# Fitting a nanobody to a bacterial aspartic protease

The target is a retropepsin-like aspartic protease from Brevundimonas, possibly a single domain of it.

Target sequence: MGPEIWVSGPIIQIGMSGPGEASESLEALIDTGASTICIDRRVALRLGLQSVDQTTMEVADGSRIPSTIYAARVTIPELGFNDWERVAAIEMEHPSNRVLLGRSFLRHFITSYNGRDARFHYHRLGPPIYEDWDG

Starting nanobody: QVQLQESGGGLVQAGGSLRLSCAASGRKSKTDQMAWFRQTPGKEREFVAAISWVIGTTLYADSVKGRLTISRGNAKNTVSLQMNVLKPDDTAVYYCAALPFRGRHAKHYWGQGTQVTVSS

Here is the predicted structure of the unmutated complex.
């Protein structure tokens, strides 16, 4: 089976949920500068996400502060994506409240951006993810 | 269409170990990730661990990190949860879950659960 190719605009609609199956629809952006998927702390609280790690983040004054990483289910129907991922909670002062899809997300794809038409293209060149599991 | 069967639960003394297994069958196409959840009576179901087949990444709740290990099982279409240094707080019904890859329906498939009881 050859690679599938998906296409999106620069603003991506995603679903996010915790263990309780309830979900929230959010806008997201590709951010190669972020190592993880980043969400506003208030999203993590609303979804009742469970912590999976603690980390430190360097803030603008050079100090390091603790930050919580959560497990969240991320779904992106237009990209065929449905996975539990690490999401880092940050305090977003911007009114955007957009999710940042960092390198932990991008590792699932080879991604290119055509600036002339504002389109991202995603594909994988490797073997199939998994065979059918009918025994 | 997807059927999941957990096994390996039981009674164990605190500090002991158990290995849970989950076997998947049915006509579902590819799944990229499998996970374990647990639930105690009167509490909400909680996430325990997940494994991605393709990337090989694992993810653990803080409460179990370093003690529980999710891995591919030896048998076809299985996932395992090795549980070490068990505590009474680990007592719960443990459920296996599969997330089908592809399509518009991002629904969990759940097993029937297996009871783990840790005595002091």

The site spans target strands bearing Arg73, Asn82, Asp83 and Trp84, a helix bearing Arg107, and loops that include the tail from Pro128 to Asp134. Numbering is sequential along each chain and follows no antibody scheme.

All structures and binding effects here are inferred by computation, and none is measured. Each variant swaps binder residues in the baseline, the best design so far.

## 1. Arg27→Glu/Ile55→Leu/Leu99→Val

Arg27 in CDR1 touches target Asp134, Ile55 in CDR2 meets target Arg107 and His108, and Leu99 in CDR3 lies against target Arg73, Asn82 and Trp84. What does swapping all three do?

Predicted affinity is about the same, so the baseline stays. Glu27 has no lasting partner, Leu55 keeps both neighbours, and the shorter Val99 loses target Trp84.

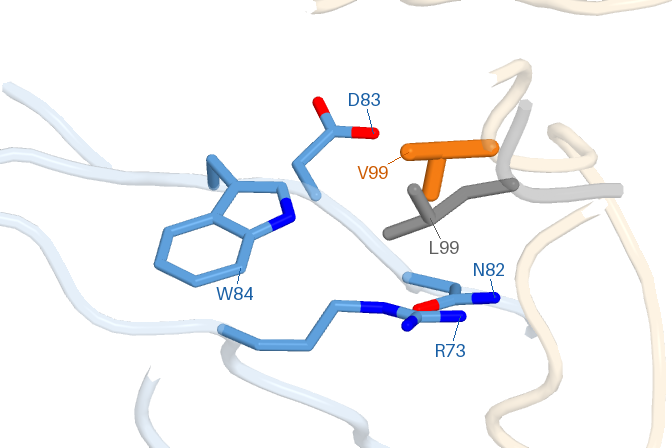
Leu99→Val beside target Arg73, Asn82 and Trp84, with the old side chain gray, the new one orange and target residues blue. Each close-up shows one of several predicted models, with close polar atoms joined by dashes; the text follows the consensus of the predictions, so the two can differ.

## 2. Asp32→Asn

Asp32 in CDR1 sits near another negative charge, target Asp83. Does a neutral amide make a difference?

Predicted binding hardly changes, and the swap is not kept. Asn32 hydrogen-bonds to target Asp83 and Arg124, so the contacts leave the flat result unexplained.

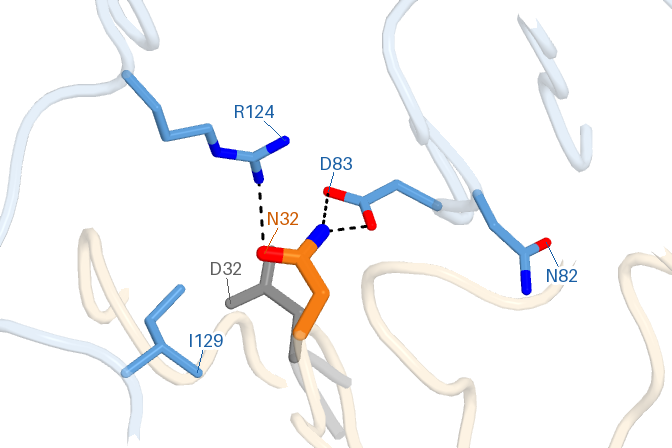
Asp32→Asn near target Asp83 and Arg124.

## 3. Val54→Ser

Val54 in CDR2 has no stable contact with the target. What does a small polar residue do here?

Predicted affinity stays level, and valine remains. Ser54 only grazes target residues 125–127 and Ile129, probably too lightly to matter.

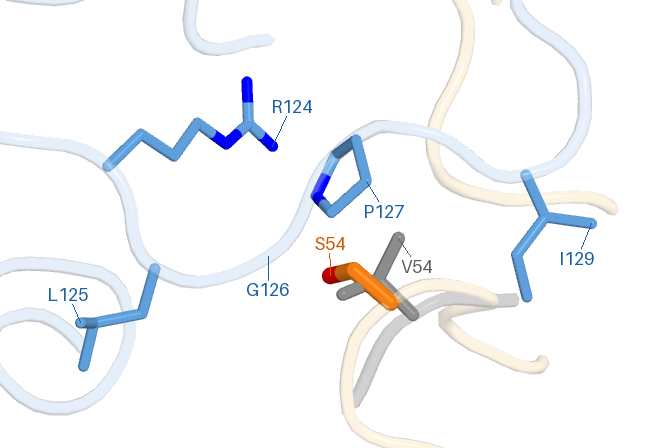
Val54→Ser beside target Leu125, Gly126, Pro127 and Ile129.

## 4. Leu59→Pro/Phe101→Leu/Ala106→Gln

Leu59 in CDR2 nestles among target Val52, Ala71 and residues 84–86. In CDR3, Phe101 touches target Ile129, while Ala106 meets target Thr75 and bonds through its backbone to target Arg73. How does this trio of swaps fare?

Predicted binding is far weaker, and no reliable complex emerges. Proline, which lacks a backbone NH, may distort a well-packed segment, though any of the swaps could contribute.

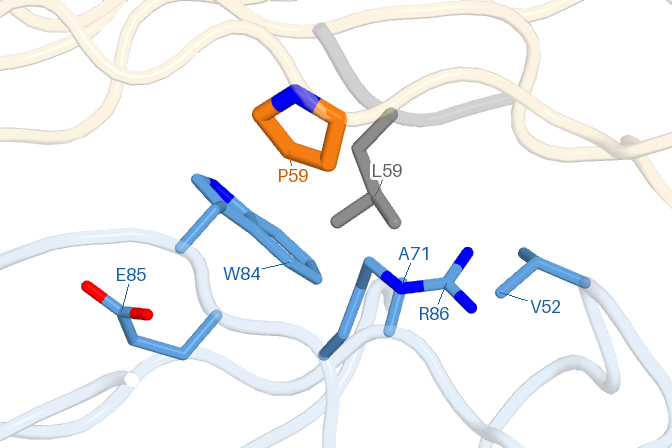
Leu59→Pro with target Val52, Ala71 and Trp84.

## 5. Asp32→Ser/Ile55→Met/Pro100→Glu

Asp32 faces target Asp83, Ile55 touches target Arg107 and His108, and the backbone of Pro100 in CDR3 bonds to target Asn82. What follows from replacing them together?

This is a poorer predicted binder, too uncertainly placed for its contacts to be read. Losing proline's rigidity or adding an acid near target Asp83 might be responsible.

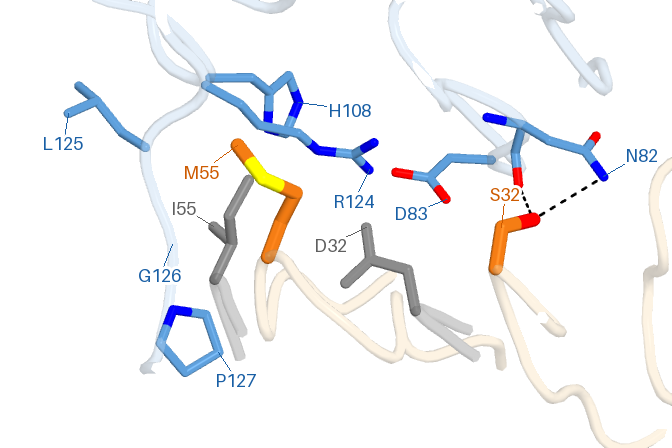
Ile55→Met and Asp32→Ser with target Asp83, His108 and Arg124.

## 6. Ala106→Gly/Lys107→Asn

In CDR3, Ala106 contacts target Arg73 and Thr75, and Lys107 brushes that same arginine. What happens without the methyl group and the positive charge?

Predicted affinity is higher, and this becomes the baseline. Gly106 keeps the backbone bond to target Arg73 but leaves Thr75, while Asn107 grazes target Arg73 and Asn82. Elsewhere, binder Thr31 and Trp53 engage target Ile129, and binder Phe37 loses target Pro19. Less repulsion from the arginine or a more adaptable loop could explain the gain.

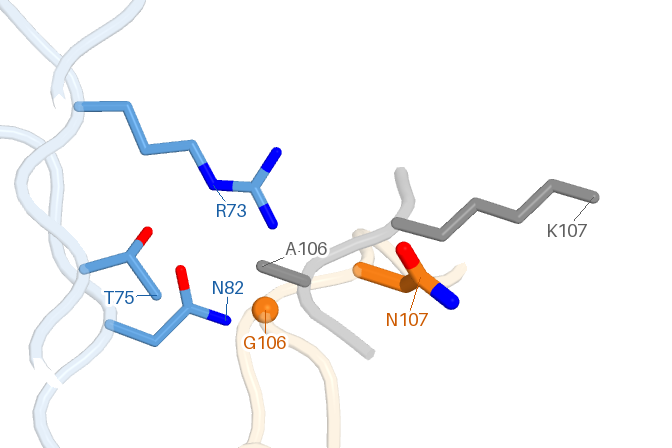
Ala106→Gly/Lys107→Asn beside target Arg73, Thr75 and Asn82.

## 7. Thr31→Met/Tyr109→Phe

Thr31 in CDR1 now rests on target Ile129 and pairs with its backbone, while Tyr109 in CDR3 has no regular partner. How do more hydrophobic residues fare?

Predicted binding is weaker, with no dependable placement. Methionine may fit poorly against the target's tail, but its effect cannot be separated from losing tyrosine's hydroxyl.

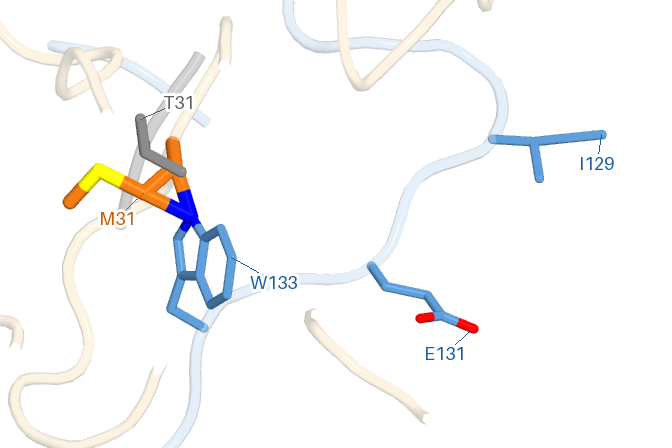
Thr31→Met near target Ile129, Glu131 and Trp133.

## 8. Ser52→Asp/Phe101→Met

Ser52 in CDR2 makes no persistent contact, and Phe101 now leans on target Arg124. What do an acid and a flexible chain bring?

They give lower predicted affinity. Asp52 lies near target Asp83, Met101 only skims target Gly80 and Arg124, and binder Thr31 releases target Ile129. Both charge repulsion and looser packing are plausible causes.

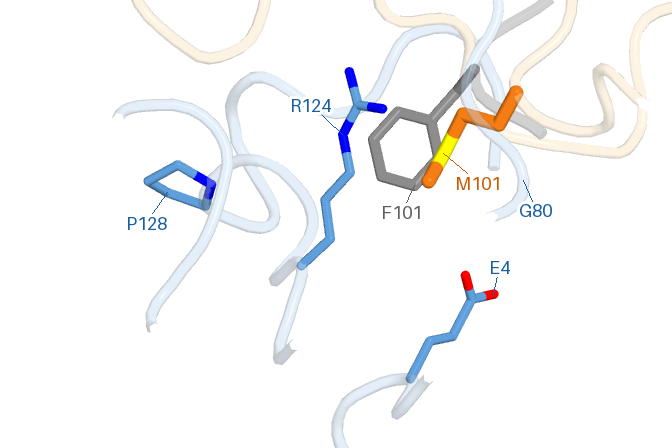
Phe101→Met beside target Gly80 and Arg124.

## 9. Asp32→Asn/Val54→Ser/Ile55→Asp

In this baseline, Asp32 lies near target Asp83 and forms a salt bridge with target Arg124. Val54 touches target Leu125, and Ile55 meets target Arg107 and His108. What comes of moving the negative charge from CDR1 to CDR2 and adding a serine?

Predicted binding is far stronger, and all three swaps are carried forward. Asp55 forms a salt bridge with target Arg107, Asn32 hydrogen-bonds to target Asp83 and the Gly80 backbone, and Ser54 grazes target Pro127. Binder Thr31 loses target Ile129, so that contact seems dispensable.

Better charge matching is the likely reason. The swaps at 32 and 54 each did little on the earlier baseline, which hints at Asp55, but the combination may be what counts.

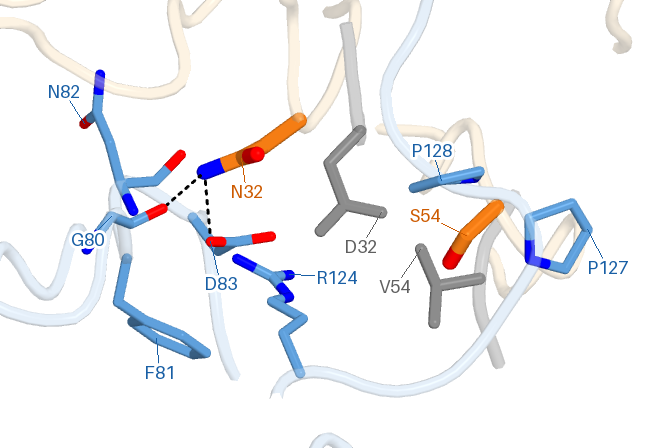
Asp32→Asn and Val54→Ser with target Gly80, Asp83, Arg124 and Pro127.

## 10. Phe101→His

Phe101 now lies against target Gly80. Does a smaller, polar ring change anything?

The variant is a better predicted binder and becomes the baseline. His101 keeps the packing and adds a hydrogen bond to the backbone of target Gly80. Phenylalanine's ring cannot make that bond, which probably explains the difference.

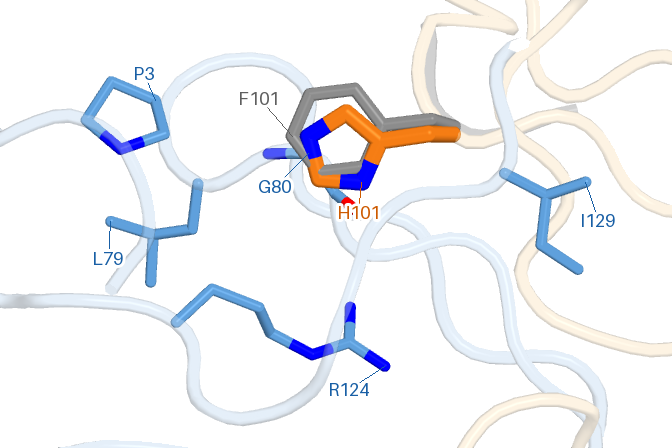
Phe101→His near target Leu79, Gly80 and Arg124.

## 11. Leu59→Trp/Pro100→Thr

Leu59 covers the patch around target Val52 and Trp84, and Pro100 bonds to target Asn82. What do more bulk and a freer backbone do?

Predicted affinity is lower. Trp59 bonds to the backbone of target Trp84 but loses Val52, while Thr100 keeps its backbone bond and reaches target Trp133. Binder Asn32 loses target Asp83, suggesting that the new contacts disturb established ones.

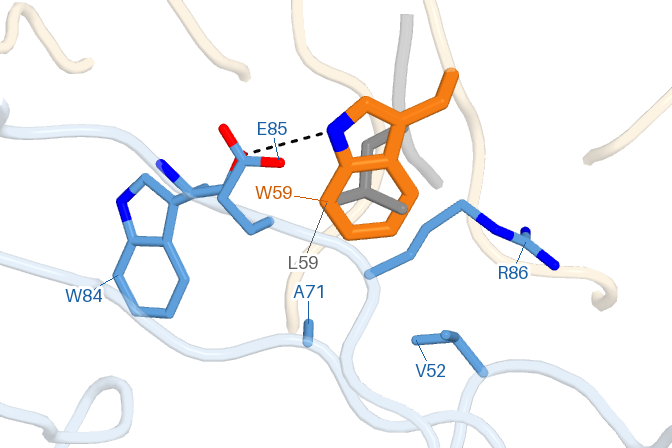
Leu59→Trp among target Val52, Ala71 and Trp84.

## 12. Thr57→Ser/Pro100→Thr

Thr57 in CDR2 lightly touches target Arg107, and Pro100 holds target Asn82 through its backbone. How does this pairing turn out?

It makes a poorer predicted binder. Both contacts persist and the binder gains others with target Tyr130 and Trp133, but binder Leu99 slips off target Arg73. Proline may help hold CDR3 in shape.

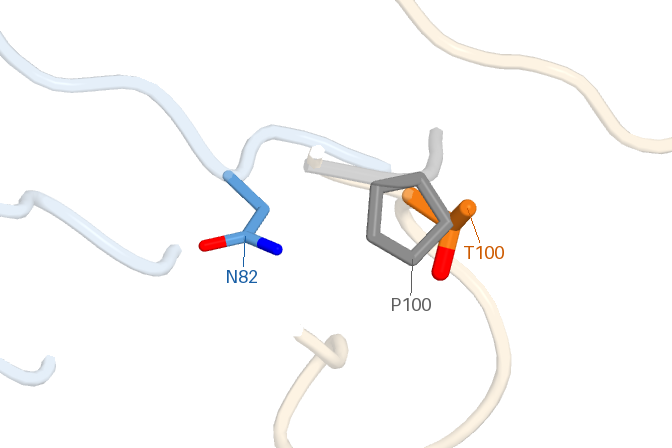
Pro100→Thr beside target Asn82.

## 13. Leu59→Trp

What if the only swap is at Leu59, seated among target Val52, Ala71 and residues 84–86?

Predicted binding is weaker. Trp59 again trades target Val52 for a bond to the Trp84 backbone, and the binder's framework Asp62 loses its hydrogen bonds to target Ser51, pairing with Val52 instead. The large indole appears to shift the neighbouring interface.

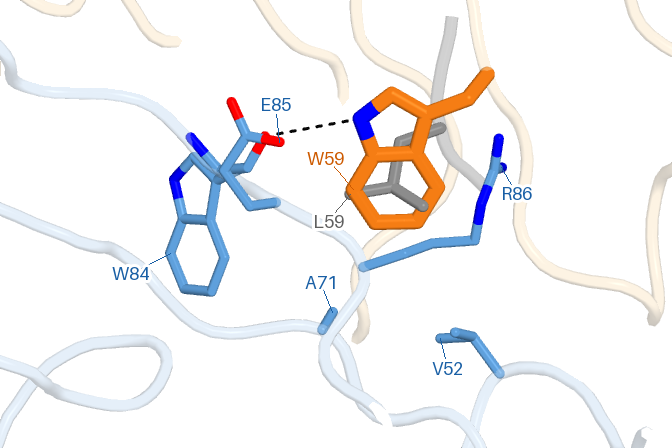
Leu59→Trp with target Val52, Trp84 and Arg86.

## 14. Lys28→Leu/Gln33→Leu/Arg104→Ala

In CDR1, Lys28 lies along target residues 130–132, and Gln33 rests on target Asp83 and Trp84, bonding to the latter's backbone. Arg104 in CDR3 has no settled partner. What if all three become nonpolar?

Predicted affinity is far lower, and the binder's position is uncertain. Leucine cannot reproduce glutamine's side-chain hydrogen bonding, a plausible cost, though removing lysine from an acidic stretch may also matter.

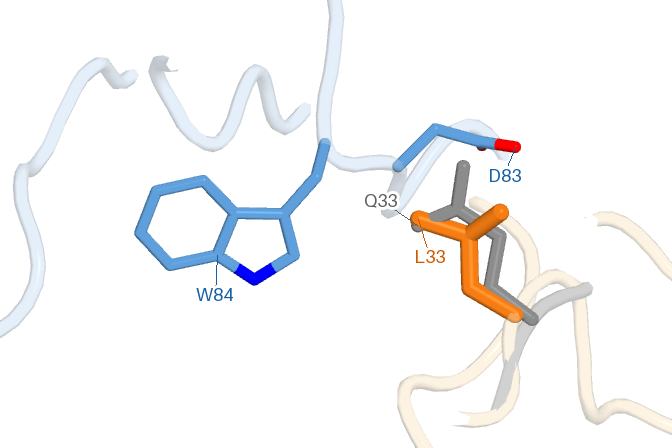
Gln33→Leu, laid onto the earlier design's pose, beside target Asp83 and Trp84.

## 15. His101→Trp/His108→Thr

In the binder's CDR3, His101 bonds to target Gly80, while His108 touches target Arg73 and bonds to target Trp84. What does enlarging one and shrinking the other do?

The result is a poorer predicted binder. Trp101 touches target Gly80 without bonding, and Thr108 bonds to target Arg73 but loses Trp84. Histidine's mix of packing and hydrogen bonding may matter at either position or both.

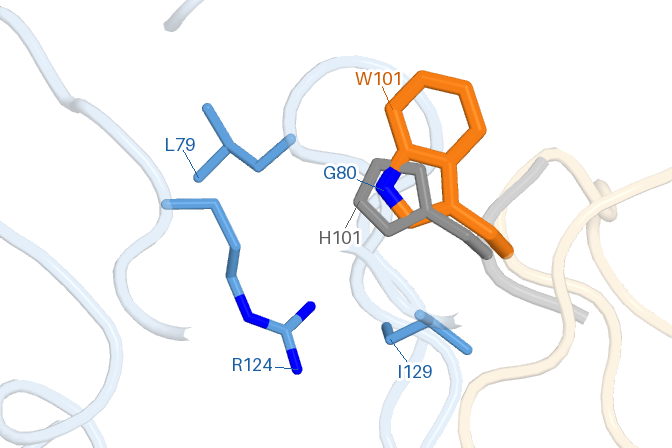
His101→Trp near target Gly80, Arg124 and Ile129.

## 16. Ser54→Gly/Arg104→Ser

Neither Ser54 nor Arg104 holds a consistent target contact in this baseline. Does trimming them matter?

Predicted binding is essentially unchanged, and the baseline stands. Gly54 skims target residues 127–129, Ser104 stays free, and binder Trp53 loses target Ile129. Both swapped positions seem peripheral.

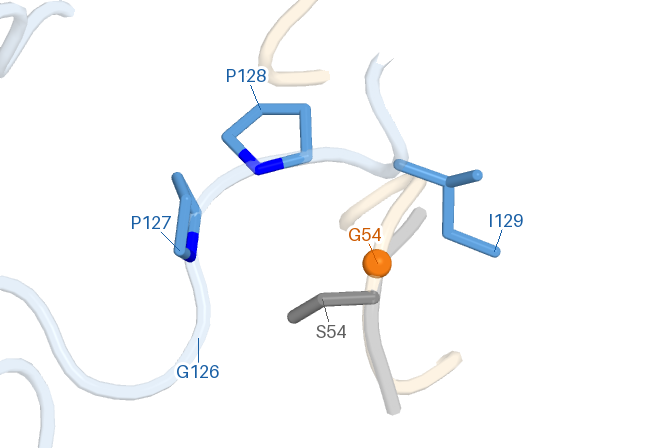
Ser54→Gly beside target Pro127, Pro128 and Ile129.

## 17. Thr57→Ser

Thr57 just reaches target Arg107. What does removing its methyl group do alone?

Predicted affinity is about the same, so threonine stays. Ser57 keeps the light contact, while binder Lys30 and His101 pick up target Ile129. This points to Pro100→Thr as the likely liability in variant 12.

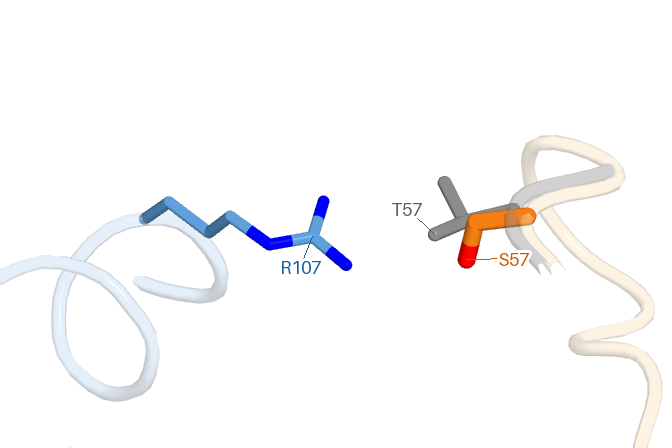
Thr57→Ser near target Arg107.

## What this target wants

The best design is variant 10, a far better predicted binder than the start, with a confidently modelled interface. It carries Asp32→Asn/Val54→Ser/Ile55→Asp/Phe101→His/Ala106→Gly/Lys107→Asn.

Final sequence: QVQLQESGGGLVQAGGSLRLSCAASGRKSKTNQMAWFRQTPGKEREFVAAISWSDGTTLYADSVKGRLTISRGNAKNTVSLQMNVLKPDDTAVYYCAALPHRGRHGNHYWGQGTQVTVSS

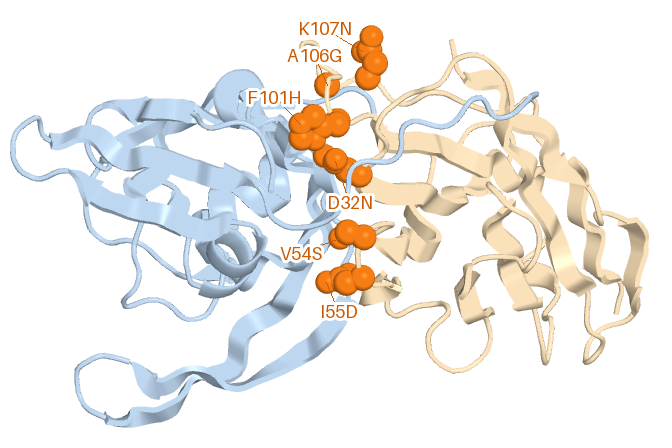
The final complex, with the target pale blue, the binder pale orange and side chains that differ from the start as orange spheres.

The modelled interface centres on target Trp84, surrounded by binder Gln33, Phe37, Phe47, Leu59, Leu99 and His108. The binder's framework also holds target Ser51 through Asp62 and cradles target Trp133.

Around that core, the predictions favor matched polar chemistry on the binder: a neutral amide at 32 facing target Asp83, together with an acid at 55 facing target Arg107, and a hydrogen-bonding ring at 101 beside target Gly80. They also favor Gly106 with Asn107, leucine at 59 and probably proline at 100, while binder positions 54, 57 and 104 tolerate smaller residues.

They disfavor tryptophan's bulk at 59. Less certainly, since those swaps came in groups, they disfavor proline at 59, new acids near target Asp83, and giving up the hydrogen bonds that binder Gln33 and His108 make to target Trp84.